# Fitting a nanobody to an acidic ubiquitin-like domain

A surface crowded with carboxylates is an awkward thing to bind. Covering those groups strips away their water, so a binder has to offer hydrogen bonds or positive charge in return, while still fitting the greasy side chains between them. That was the problem at this site on a ubiquitin-like domain-containing protein from Bacteroidota.

The target sequence, possibly one domain of the full protein: MADYNETSVINVIIRLMPGGDELDVELPLYSTGKEIIEELLNSDLVPRNDPQGNPYTYKLVSKDSGMEIVPEKSLHSLGVKAGNTLLMMPELVAGA

The starting nanobody: QVQLVESGGGLVQAGGSLRLSCAASGIDVSDFNNGWYRQAPGKERELVAGIAAGGLIKYYADSVKGRFTISRDNAKNTVYLQMNSLKPEDTAVYYCAANEGGGTGLTYWGQGTQVTVSS

This is the structural model for those sequences.
């Protein structure tokens, strides 16, 4: 079960792919992959749309564990620790 | 009219602490991405710390991580920057910013507050 205590935070590195730029980010430990991606998009730290105007879909992948930070699960439930690097990766809009 | 007013700057010795405040009016800070930027003489303005509109995510430049903490008090409509373990290289004018996000691009800026860290 995810930890619902919002006082618990961790610092992680978010690496923006494919360019490789890194941000040192403080996140609530119970944050889900969906919440994190939405906040990053709303913060204008990554592009919302490709050059043709189609929205990017992003996913987060832990570099340290190789696991996806799935949209519905928390950092806590996936064992993410302070100092871990999460890759912010665009996915193809068309999916296929 | 939107107004961001920074306060809390000043002269401090290396190793010391300061807390900057950014009081906002004309906007609700919780609807904006809020950030602190700084500009040293002869340099470009750079991001120091930010807090996303949702309040979930805070982010920091590498040069200040572990030393500076951004926070926001929505009830007081105020954004803070706690600066600990200050170094001479932190000397700059510090600006508060509020950015609408969502791709709109509109950013409001304060007038800045001087922070000077002496050896």
């Amino acid at each position: 079960m995810a930890d619902y205590n919002e006082t618990s935070v961790i610092n992680v590195i978010i690496r923006l792919m494919p360019g490789g730029d890194e941000l040192d980010v403080e996140l609530p430990l119970y944050s889900t992959g969906k919440e994190i991606i939405e906040e990053l998009l709303n913060s204008d730290l990554v592009p919302r749309n490709d050059p043709q105007g189609n929205p990017y879909t992003y996913k987060l992948v832990s570099k340290d564990s190789g696991m996806e930070i799935v949209p519905e699960k928390s950092l806590h439930s996936l064992g993410v620790k302070a100092g871990n690097t999460l890759l912010m990766m665009p996915e193809l809009v068309a999916g296929a | 009219q939107v107004q961001l007013v920074e306060s809390g700057g000043g002269l401090v010795q290396a190793g010391g602490s300061l807390r900057l405040s950014c009081a906002a009016s004309g906007i609700d800070v919780s609807d904006f991405n809020n950030g602190w930027y700084r500009q040293a003489p002869g340099k470009e303005r750079e991001l120091v710390a930010g807090i996303a509109a949702g309040g979930l995510i805070k982010y920091y430049a590498d040069s200040v991580k572990g030393r500076f903490t951004i926070s926001r008090d929505n009830a007081k409509n105020t954004v803070y920057l706690q600066m600990n373990s200050l170094k001479p290289e932190d000397t700059a004018v510090y600006y508060c910013a509020a950015n609408e996000g969502g791709g709109t691009g509109l950013t409001y800026w304060g007038q800045g507050t001087q922070v000077t860290v002496s050896s």

Residues are numbered sequentially along each chain, without an antibody numbering scheme. All structures were computed, and each mutation was judged by how a structure prediction model scored the interface, with nothing measured.

The site comprised a strand carrying Asp24 and Glu26, a helix carrying Glu39, Asn42 and Ser43, and a following loop with Asp44 and Leu45. In the starting model, the binder's Lys58 and Tyr60 paired backbone to backbone with that strand, while its Ile57 and Tyr59 lay on hydrophobic side chains. CDR1 and CDR3 reached the end of the helix and the loop.

1. The first candidate carried Gly103→Glu in CDR3, where the glycine's backbone hydrogen-bonded to the target's Asp44. It came out behind the starting design in the prediction. The model could not place it with confidence, so there were no reliable contacts to read, but a new carboxylate beside Asp44 would be expected to repel it.

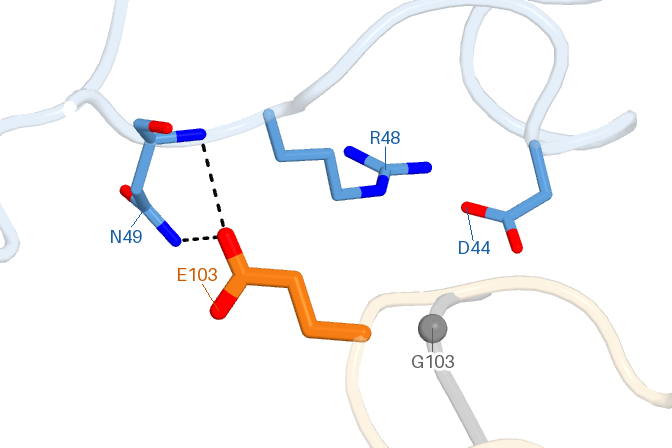
Gly103→Glu near Asp44, Arg48 and Asn49, with the old side chain in gray, the new one in orange and target residues in blue. Here and below, any dashes link polar atoms that lie close in one sampled model; only those that persist from model to model count as bonds in the text.

2. Gly54→Ser changed a CDR2 residue whose backbone hydrogen-bonded to the target's Glu39. By the score it was far superior, and it became the best design so far. Ser54 made its own hydrogen bond to Glu39. A small hydroxyl side chain probably suited the carboxylate without crowding the helix.

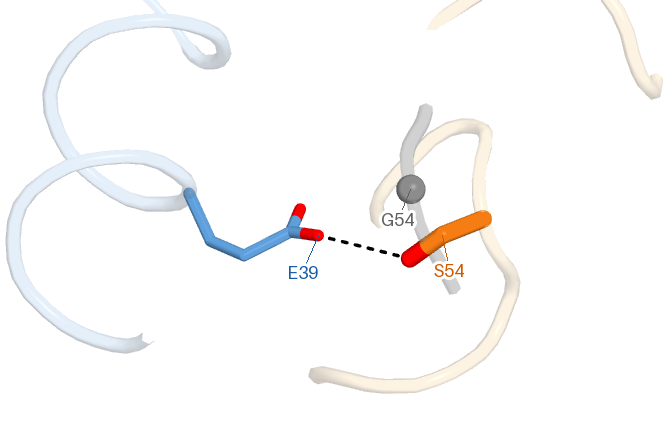
Gly54→Ser beside the target's Glu39.

3. Ser54→Tyr exchanged that hydrogen-bonding serine for a large aromatic residue. The prediction put this candidate far behind. Tyr54 rested against the target's Glu39 without hydrogen-bonding to it. Tyrosine also has a hydroxyl, but it was probably held too far from the backbone to do the same job.

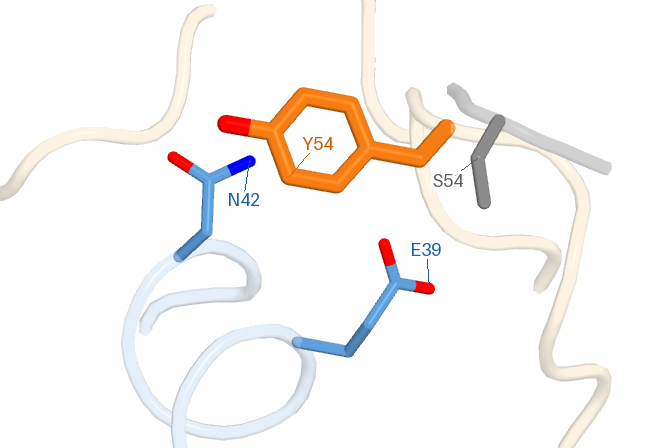
Ser54→Tyr with the target's Glu39 and Asn42.

4. Tyr59→Arg altered a CDR2 ring that now lay against the target's Val25, Ser43 and Leu45. The result was far inferior by the score, and the binder's position became uncertain. Although the target was acidic overall, this patch was largely hydrophobic and probably a poor place for a charge.

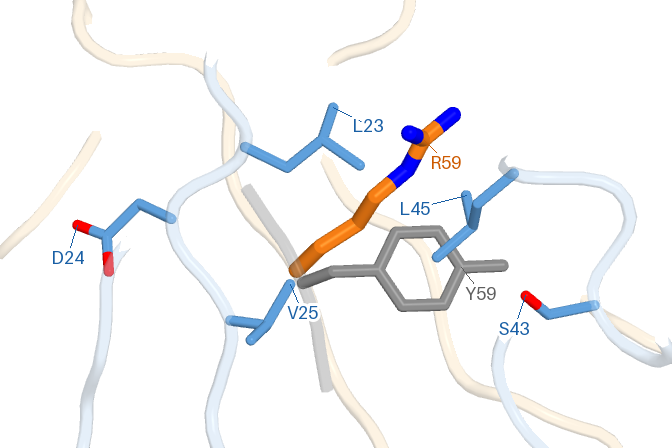
Tyr59→Arg with the target's Leu23, Asp24, Val25, Ser43 and Leu45.

5. Tyr59→Leu put an aliphatic side chain in place of the same ring over Val25, Ser43 and Leu45. This candidate fell far behind in the prediction. Leu59 still touched Val25 and Leu45 but no longer reached Ser43, suggesting that size and shape mattered as well as hydrophobicity. A close approach of like charges, the binder's Asp62 and the target's Glu22, disappeared without rescuing the design.

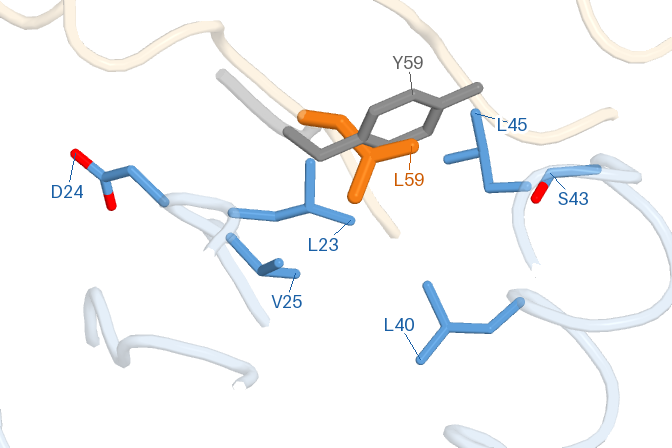
Tyr59→Leu among the target's Leu23, Asp24, Val25, Leu40, Ser43 and Leu45.

6. Gly101→Lys/Gly103→Trp replaced two CDR3 glycines. The first had grazed the target's Asn42 and Asp44, and the second had bonded to Asp44 through its backbone. Together they were far inferior by the score. Lys101 only brushed Asn42, Trp103 made slight contact with Asp44 and Arg48, and the hydrogen bond was gone. The binder's Tyr59 also lost Ser43. The loop may have been unable to accommodate the bulk, though neither mutation could be blamed individually.

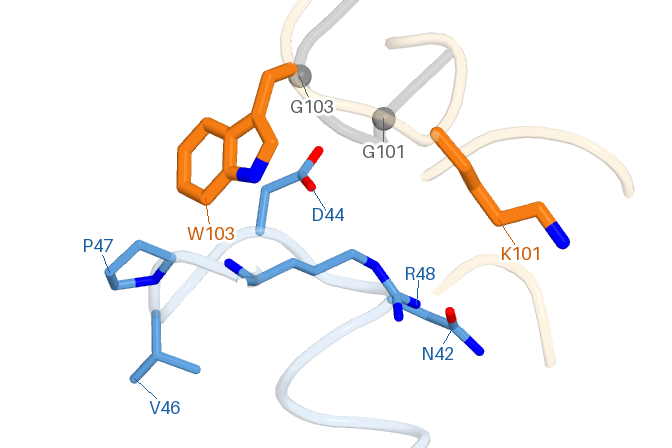
Gly101→Lys/Gly103→Trp near the target's Asn42, Asp44, Val46, Pro47 and Arg48, with the old binder laid onto the new pose.

7. The next candidate combined Lys58→Ile/Gly101→Leu. Lys58 had lain against the target's Glu26 and paired with its backbone, while Gly101 sat at the fringe of Asn42 and Asp44. The pair came out far behind, with no dependable docking arrangement. Removing a positive charge next to Glu26 was one plausible cause, but the CDR3 change could also have contributed.

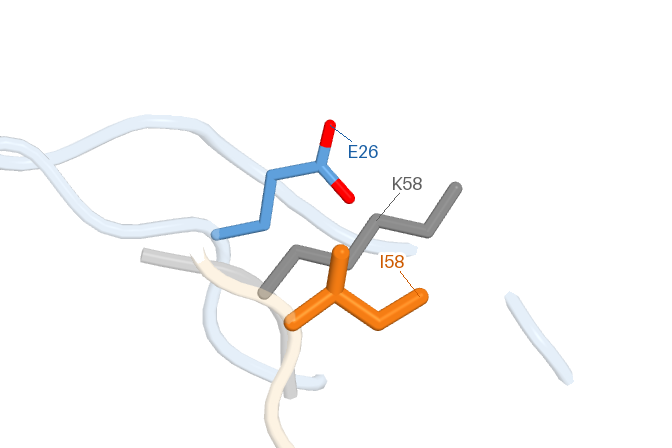
Lys58→Ile beside the target's Glu26.

8. Ala52→Arg enlarged a CDR2 residue that had only light contact with the target's Glu39 and Ser43. It proved far inferior by the score, and the model settled on no convincing complex. Despite the nearby acid, there was probably too little room for arginine.

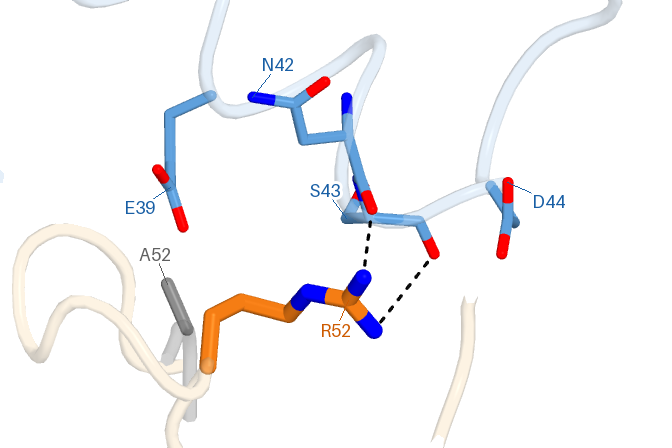
Ala52→Arg with the target's Glu39, Asn42, Ser43 and Asp44.

9. Asn99→Leu changed a CDR3 residue that was now hydrogen-bonded to the target's Asp44. In the prediction, the candidate came out behind. Leu99 kept no consistent contact with the target. Leucine is close to asparagine in size but has no side-chain donor, so the likely cost was the lost bond.

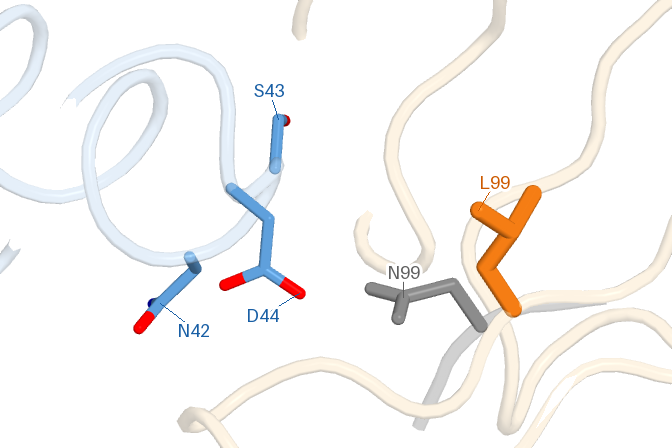
Asn99→Leu near the target's Asn42, Ser43 and Asp44.

10. Tyr59→Asn put a small amide where the ring covered the target's Val25, Ser43 and Leu45. The score ranked it far inferior, and no trustworthy pose emerged. With the arginine and leucine results, this suggested that the patch needed a broad, mostly nonpolar face.

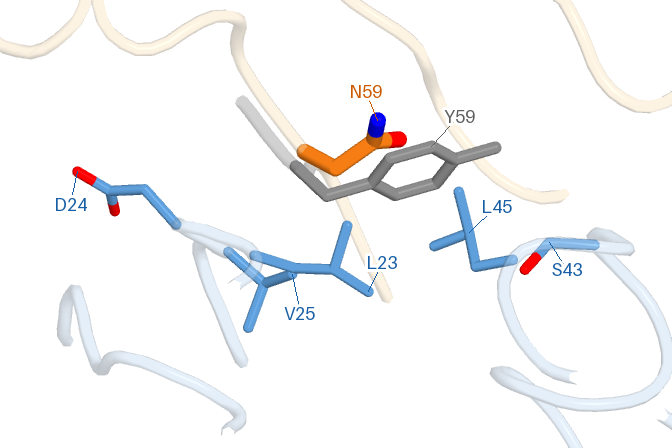
Tyr59→Asn with the target's Leu23, Asp24, Val25, Ser43 and Leu45.

11. Leu56→Met/Gly101→Arg changed a CDR2 leucine resting on the target's Pro28, along with the glycine that skimmed Asn42 and Asp44. The candidate came out about level with the best design so far and was not kept. Met56 spread across Pro28, Glu35, Ile36 and Glu39, the binder's Ile57 gained contact with Val25, and Arg101 merely grazed Asn42. Either the added packing mattered little or the two mutations offset each other.

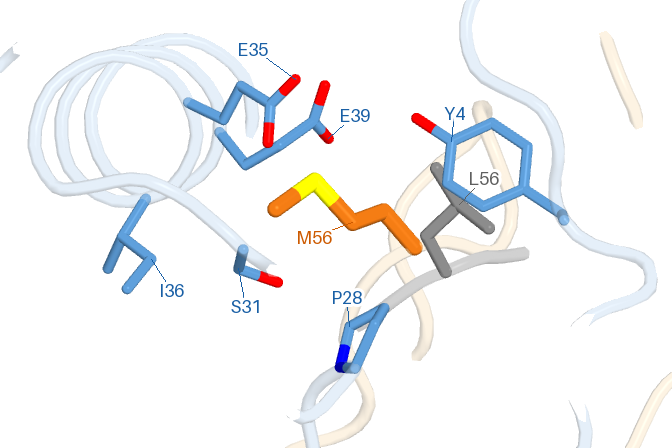
Leu56→Met with the target's Tyr4, Pro28, Ser31, Glu35, Ile36 and Glu39.

12. Tyr59→Phe/Gly102→Arg removed the hydroxyl from the ring on Val25, Ser43 and Leu45, and replaced a CDR3 glycine that lightly touched the target's Asn42, Asp44 and Arg48. By the score, the combination was inferior. Yet Phe59 kept the ring's contacts and added Leu40, while the backbone of Arg102 hydrogen-bonded to Asp44 and to the backbone of Asn42. These contacts did not explain the decline, and the two mutations were never separated.

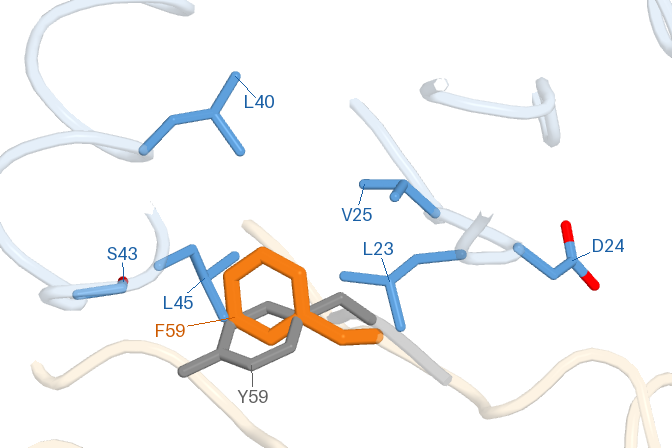
Tyr59→Phe among the target's Leu23, Asp24, Val25, Leu40, Ser43 and Leu45.

13. Leu56→Arg gave a positive charge to the position resting on the target's Pro28. This candidate came out ahead in the prediction and, with Ser54 retained, became the best design so far. Arg56 stayed on Pro28 and formed a salt bridge with Glu39, while the binder's Tyr59 gained contact with Leu23. Arginine probably suited this spot because its long chain could pack while its tip reached the acid.

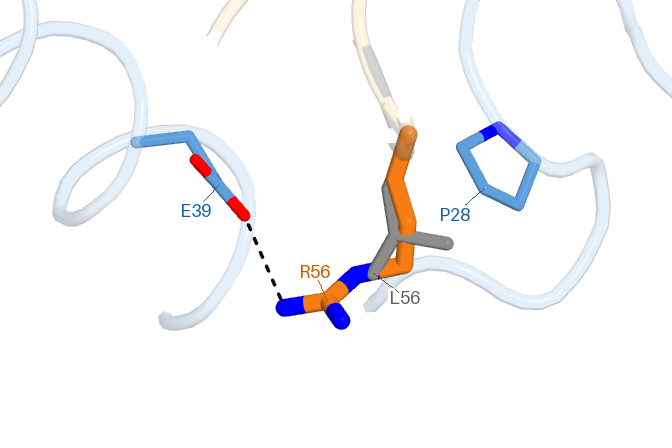
Leu56→Arg with the target's Pro28 and Glu39.

14. Gly101→Leu was next tried alone, at the position that just brushed the target's Asn42 and Asp44. It was inferior by the score. Leu101 packed against Asn42, and the binder's Asn33, Ala52 and Ile57 each gained a contact. However, Arg56 lost its salt bridge to Glu39 and Tyr59 lost Leu23. The added packing seemed to come at the expense of more useful interactions in CDR2.

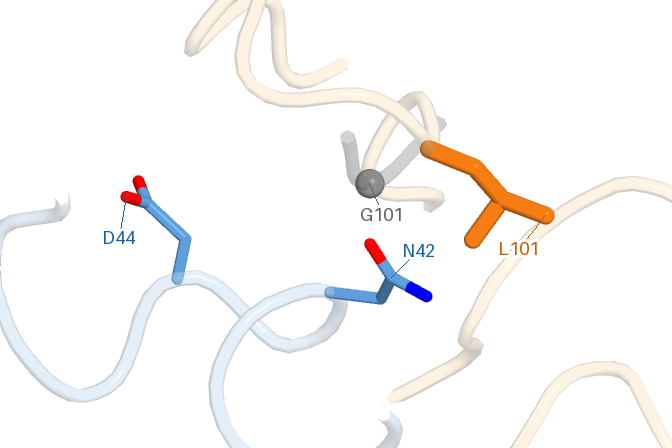
Gly101→Leu near the target's Asn42 and Asp44.

15. Arg56→Asp reversed the charge of the residue that touched the target's Pro28 and bridged to Glu39. The prediction placed it behind. Asp56 kept only the Pro28 contact, and the hydrogen bonds from the binder's Ser54 to Glu39 and Gly103 to Asp44 also vanished. Repulsion from Glu39 may have unsettled the wider interface.

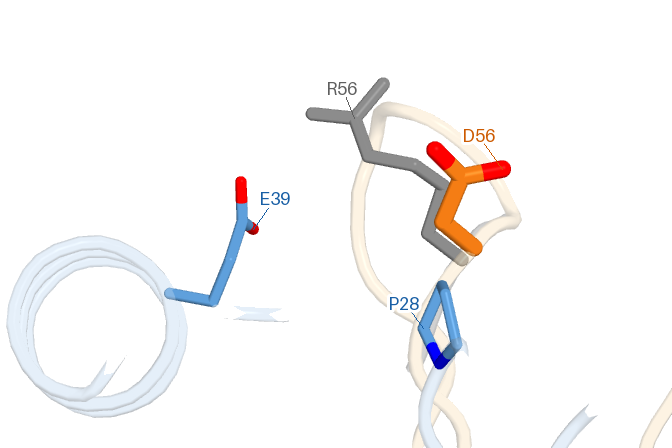
Arg56→Asp with the target's Pro28 and Glu39.

16. Lys58→Arg/Gly103→Tyr altered two residues with backbone hydrogen bonds, to the target's Glu26 and Asp44 respectively. This candidate was far inferior by the score. The binder shifted along the strand, so that Arg58 paired with Asp24, Arg56 paired with Glu26, and Tyr60 lost its backbone partner. The binder's Ile57 left Leu27, Tyr59 left Val25, and Tyr103 found no lasting contact. The slipped pairing probably spoiled the hydrophobic fit, but either mutation could have triggered it.

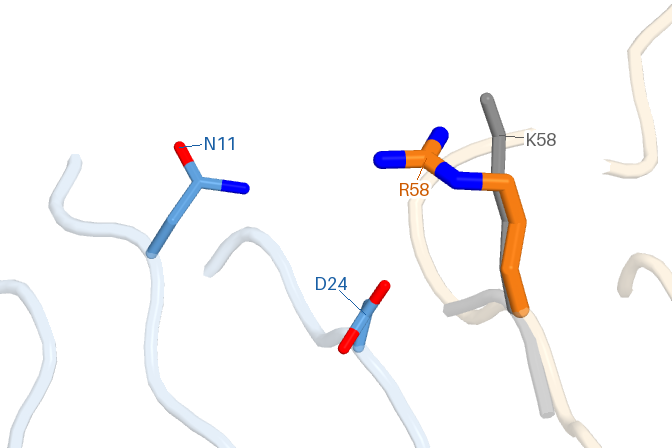
Lys58→Arg with the target's Asn11 and Asp24, the old binder laid onto the new pose.

17. Asn99→Arg placed a positive charge where asparagine had hydrogen-bonded to the target's Asp44. It came out behind in the prediction. Arg99 lay against Asp44 but formed neither a hydrogen bond nor a salt bridge. Proximity to the opposite charge apparently did not repay the loss of a well-aimed bond.

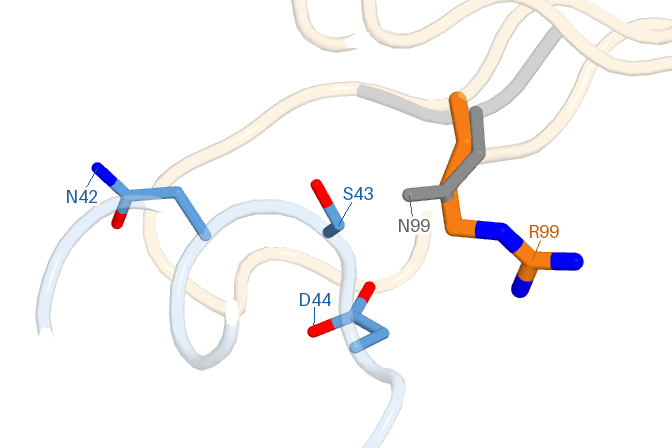
Asn99→Arg near the target's Asn42, Ser43 and Asp44.

18. Ala52→Pro/Asn99→Arg repeated that replacement of the asparagine bonded to Asp44, and also changed the alanine that skimmed the target's Glu39 and Ser43. The pair was superior by the score and became the best design so far. Arg99 now formed a salt bridge with Asp44, although Pro52 touched the target as lightly as alanine had. The binder's Ile57 gained Val25, and its Asn33 stopped packing on Ser43. Since Arg99 alone had fallen behind, proline made the difference in this background, perhaps by stiffening CDR2 and adjusting how the binder sat. Proline was not tested without Arg99.

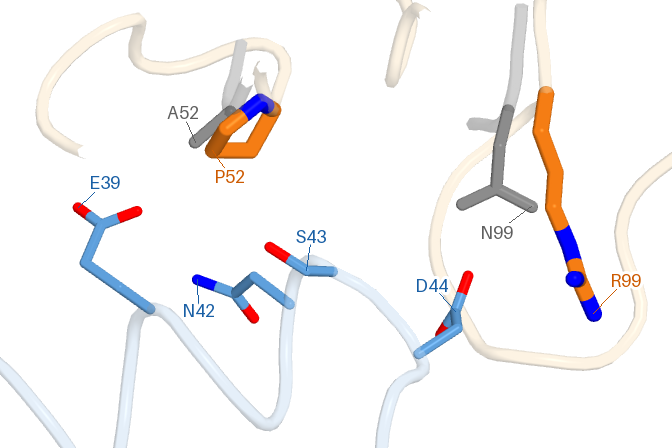
Ala52→Pro/Asn99→Arg with the target's Glu39, Asn42, Ser43 and Asp44.

19. Pro52→Ser replaced the proline, with its faint contacts to the target's Glu39 and Ser43, by a more flexible polar residue. The candidate came out far behind in the prediction. Ser52 gained a hydrogen bond to Glu39, but the binder's Arg56 lost its packing against that same residue. Proline's shape was probably worth more than another bond to a glutamate that already had partners.

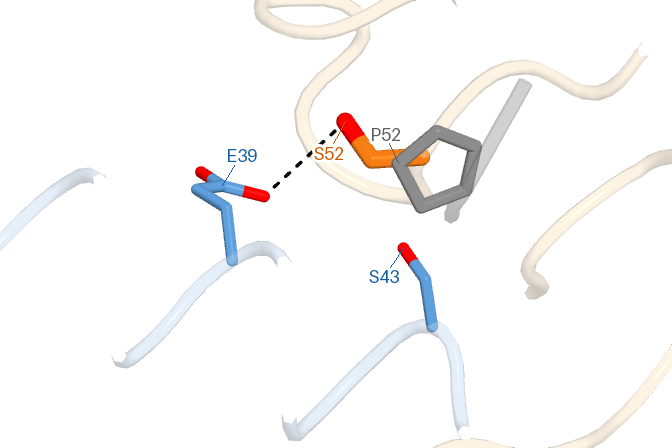
Pro52→Ser beside the target's Glu39 and Ser43.

The best design overall was candidate 18, carrying Ala52→Pro/Gly54→Ser/Leu56→Arg/Asn99→Arg. It finished far ahead of the starting nanobody, with a confidently predicted interface.

Its sequence: QVQLVESGGGLVQAGGSLRLSCAASGIDVSDFNNGWYRQAPGKERELVAGIPASGRIKYYADSVKGRFTISRDNAKNTVYLQMNSLKPEDTAVYYCAAREGGGTGLTYWGQGTQVTVSS

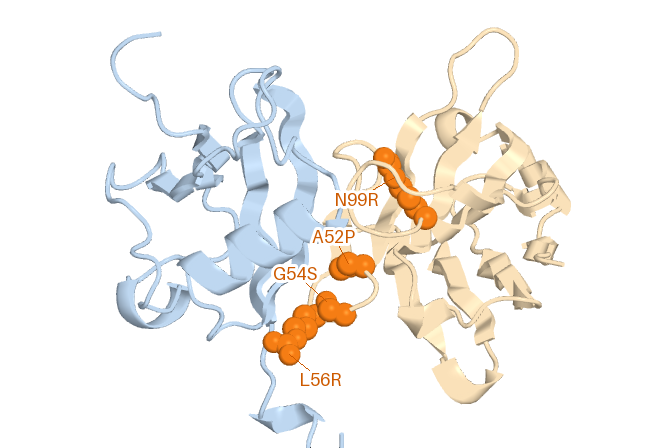
The final complex, with the target in pale blue, the binder in pale orange and side chains that differ from the start as orange spheres.

Against this target, the predictions favored a binder that kept its strand pairing in register, with Lys58 opposite the target's Glu26 and Tyr60 opposite Asp24. Alongside, the binder's Ile57 covered Val25, Leu27 and Glu39, and its Tyr59 covered Leu23, Val25, Ser43 and Leu45. Position 59 appeared to need a broad ring, as arginine, leucine and asparagine all fell far behind. The binder's Asn33 bond to the backbone of Asn42 and Lys65 contact with Asp24 completed the rim, though neither position was varied.

Around the target's Glu39, the predictions favored a small hydrogen-bond donor at binder position 54, compact and rigid proline at 52, and arginine at 56, which in the final model packed against the glutamate without the earlier salt bridge. At the target's Asp44, they favored the backbone bond from Gly103 and a well-aimed polar partner at 99, either asparagine or, better, arginine accompanied by Pro52.

They disfavored acids at binder positions 56 and 103, large side chains at 52 and 54, and generally any added bulk at the CDR3 glycines 101 to 103. Even on so acidic a surface, added positive charge helped the predicted interface only where it could reach a carboxylate without disturbing the fit.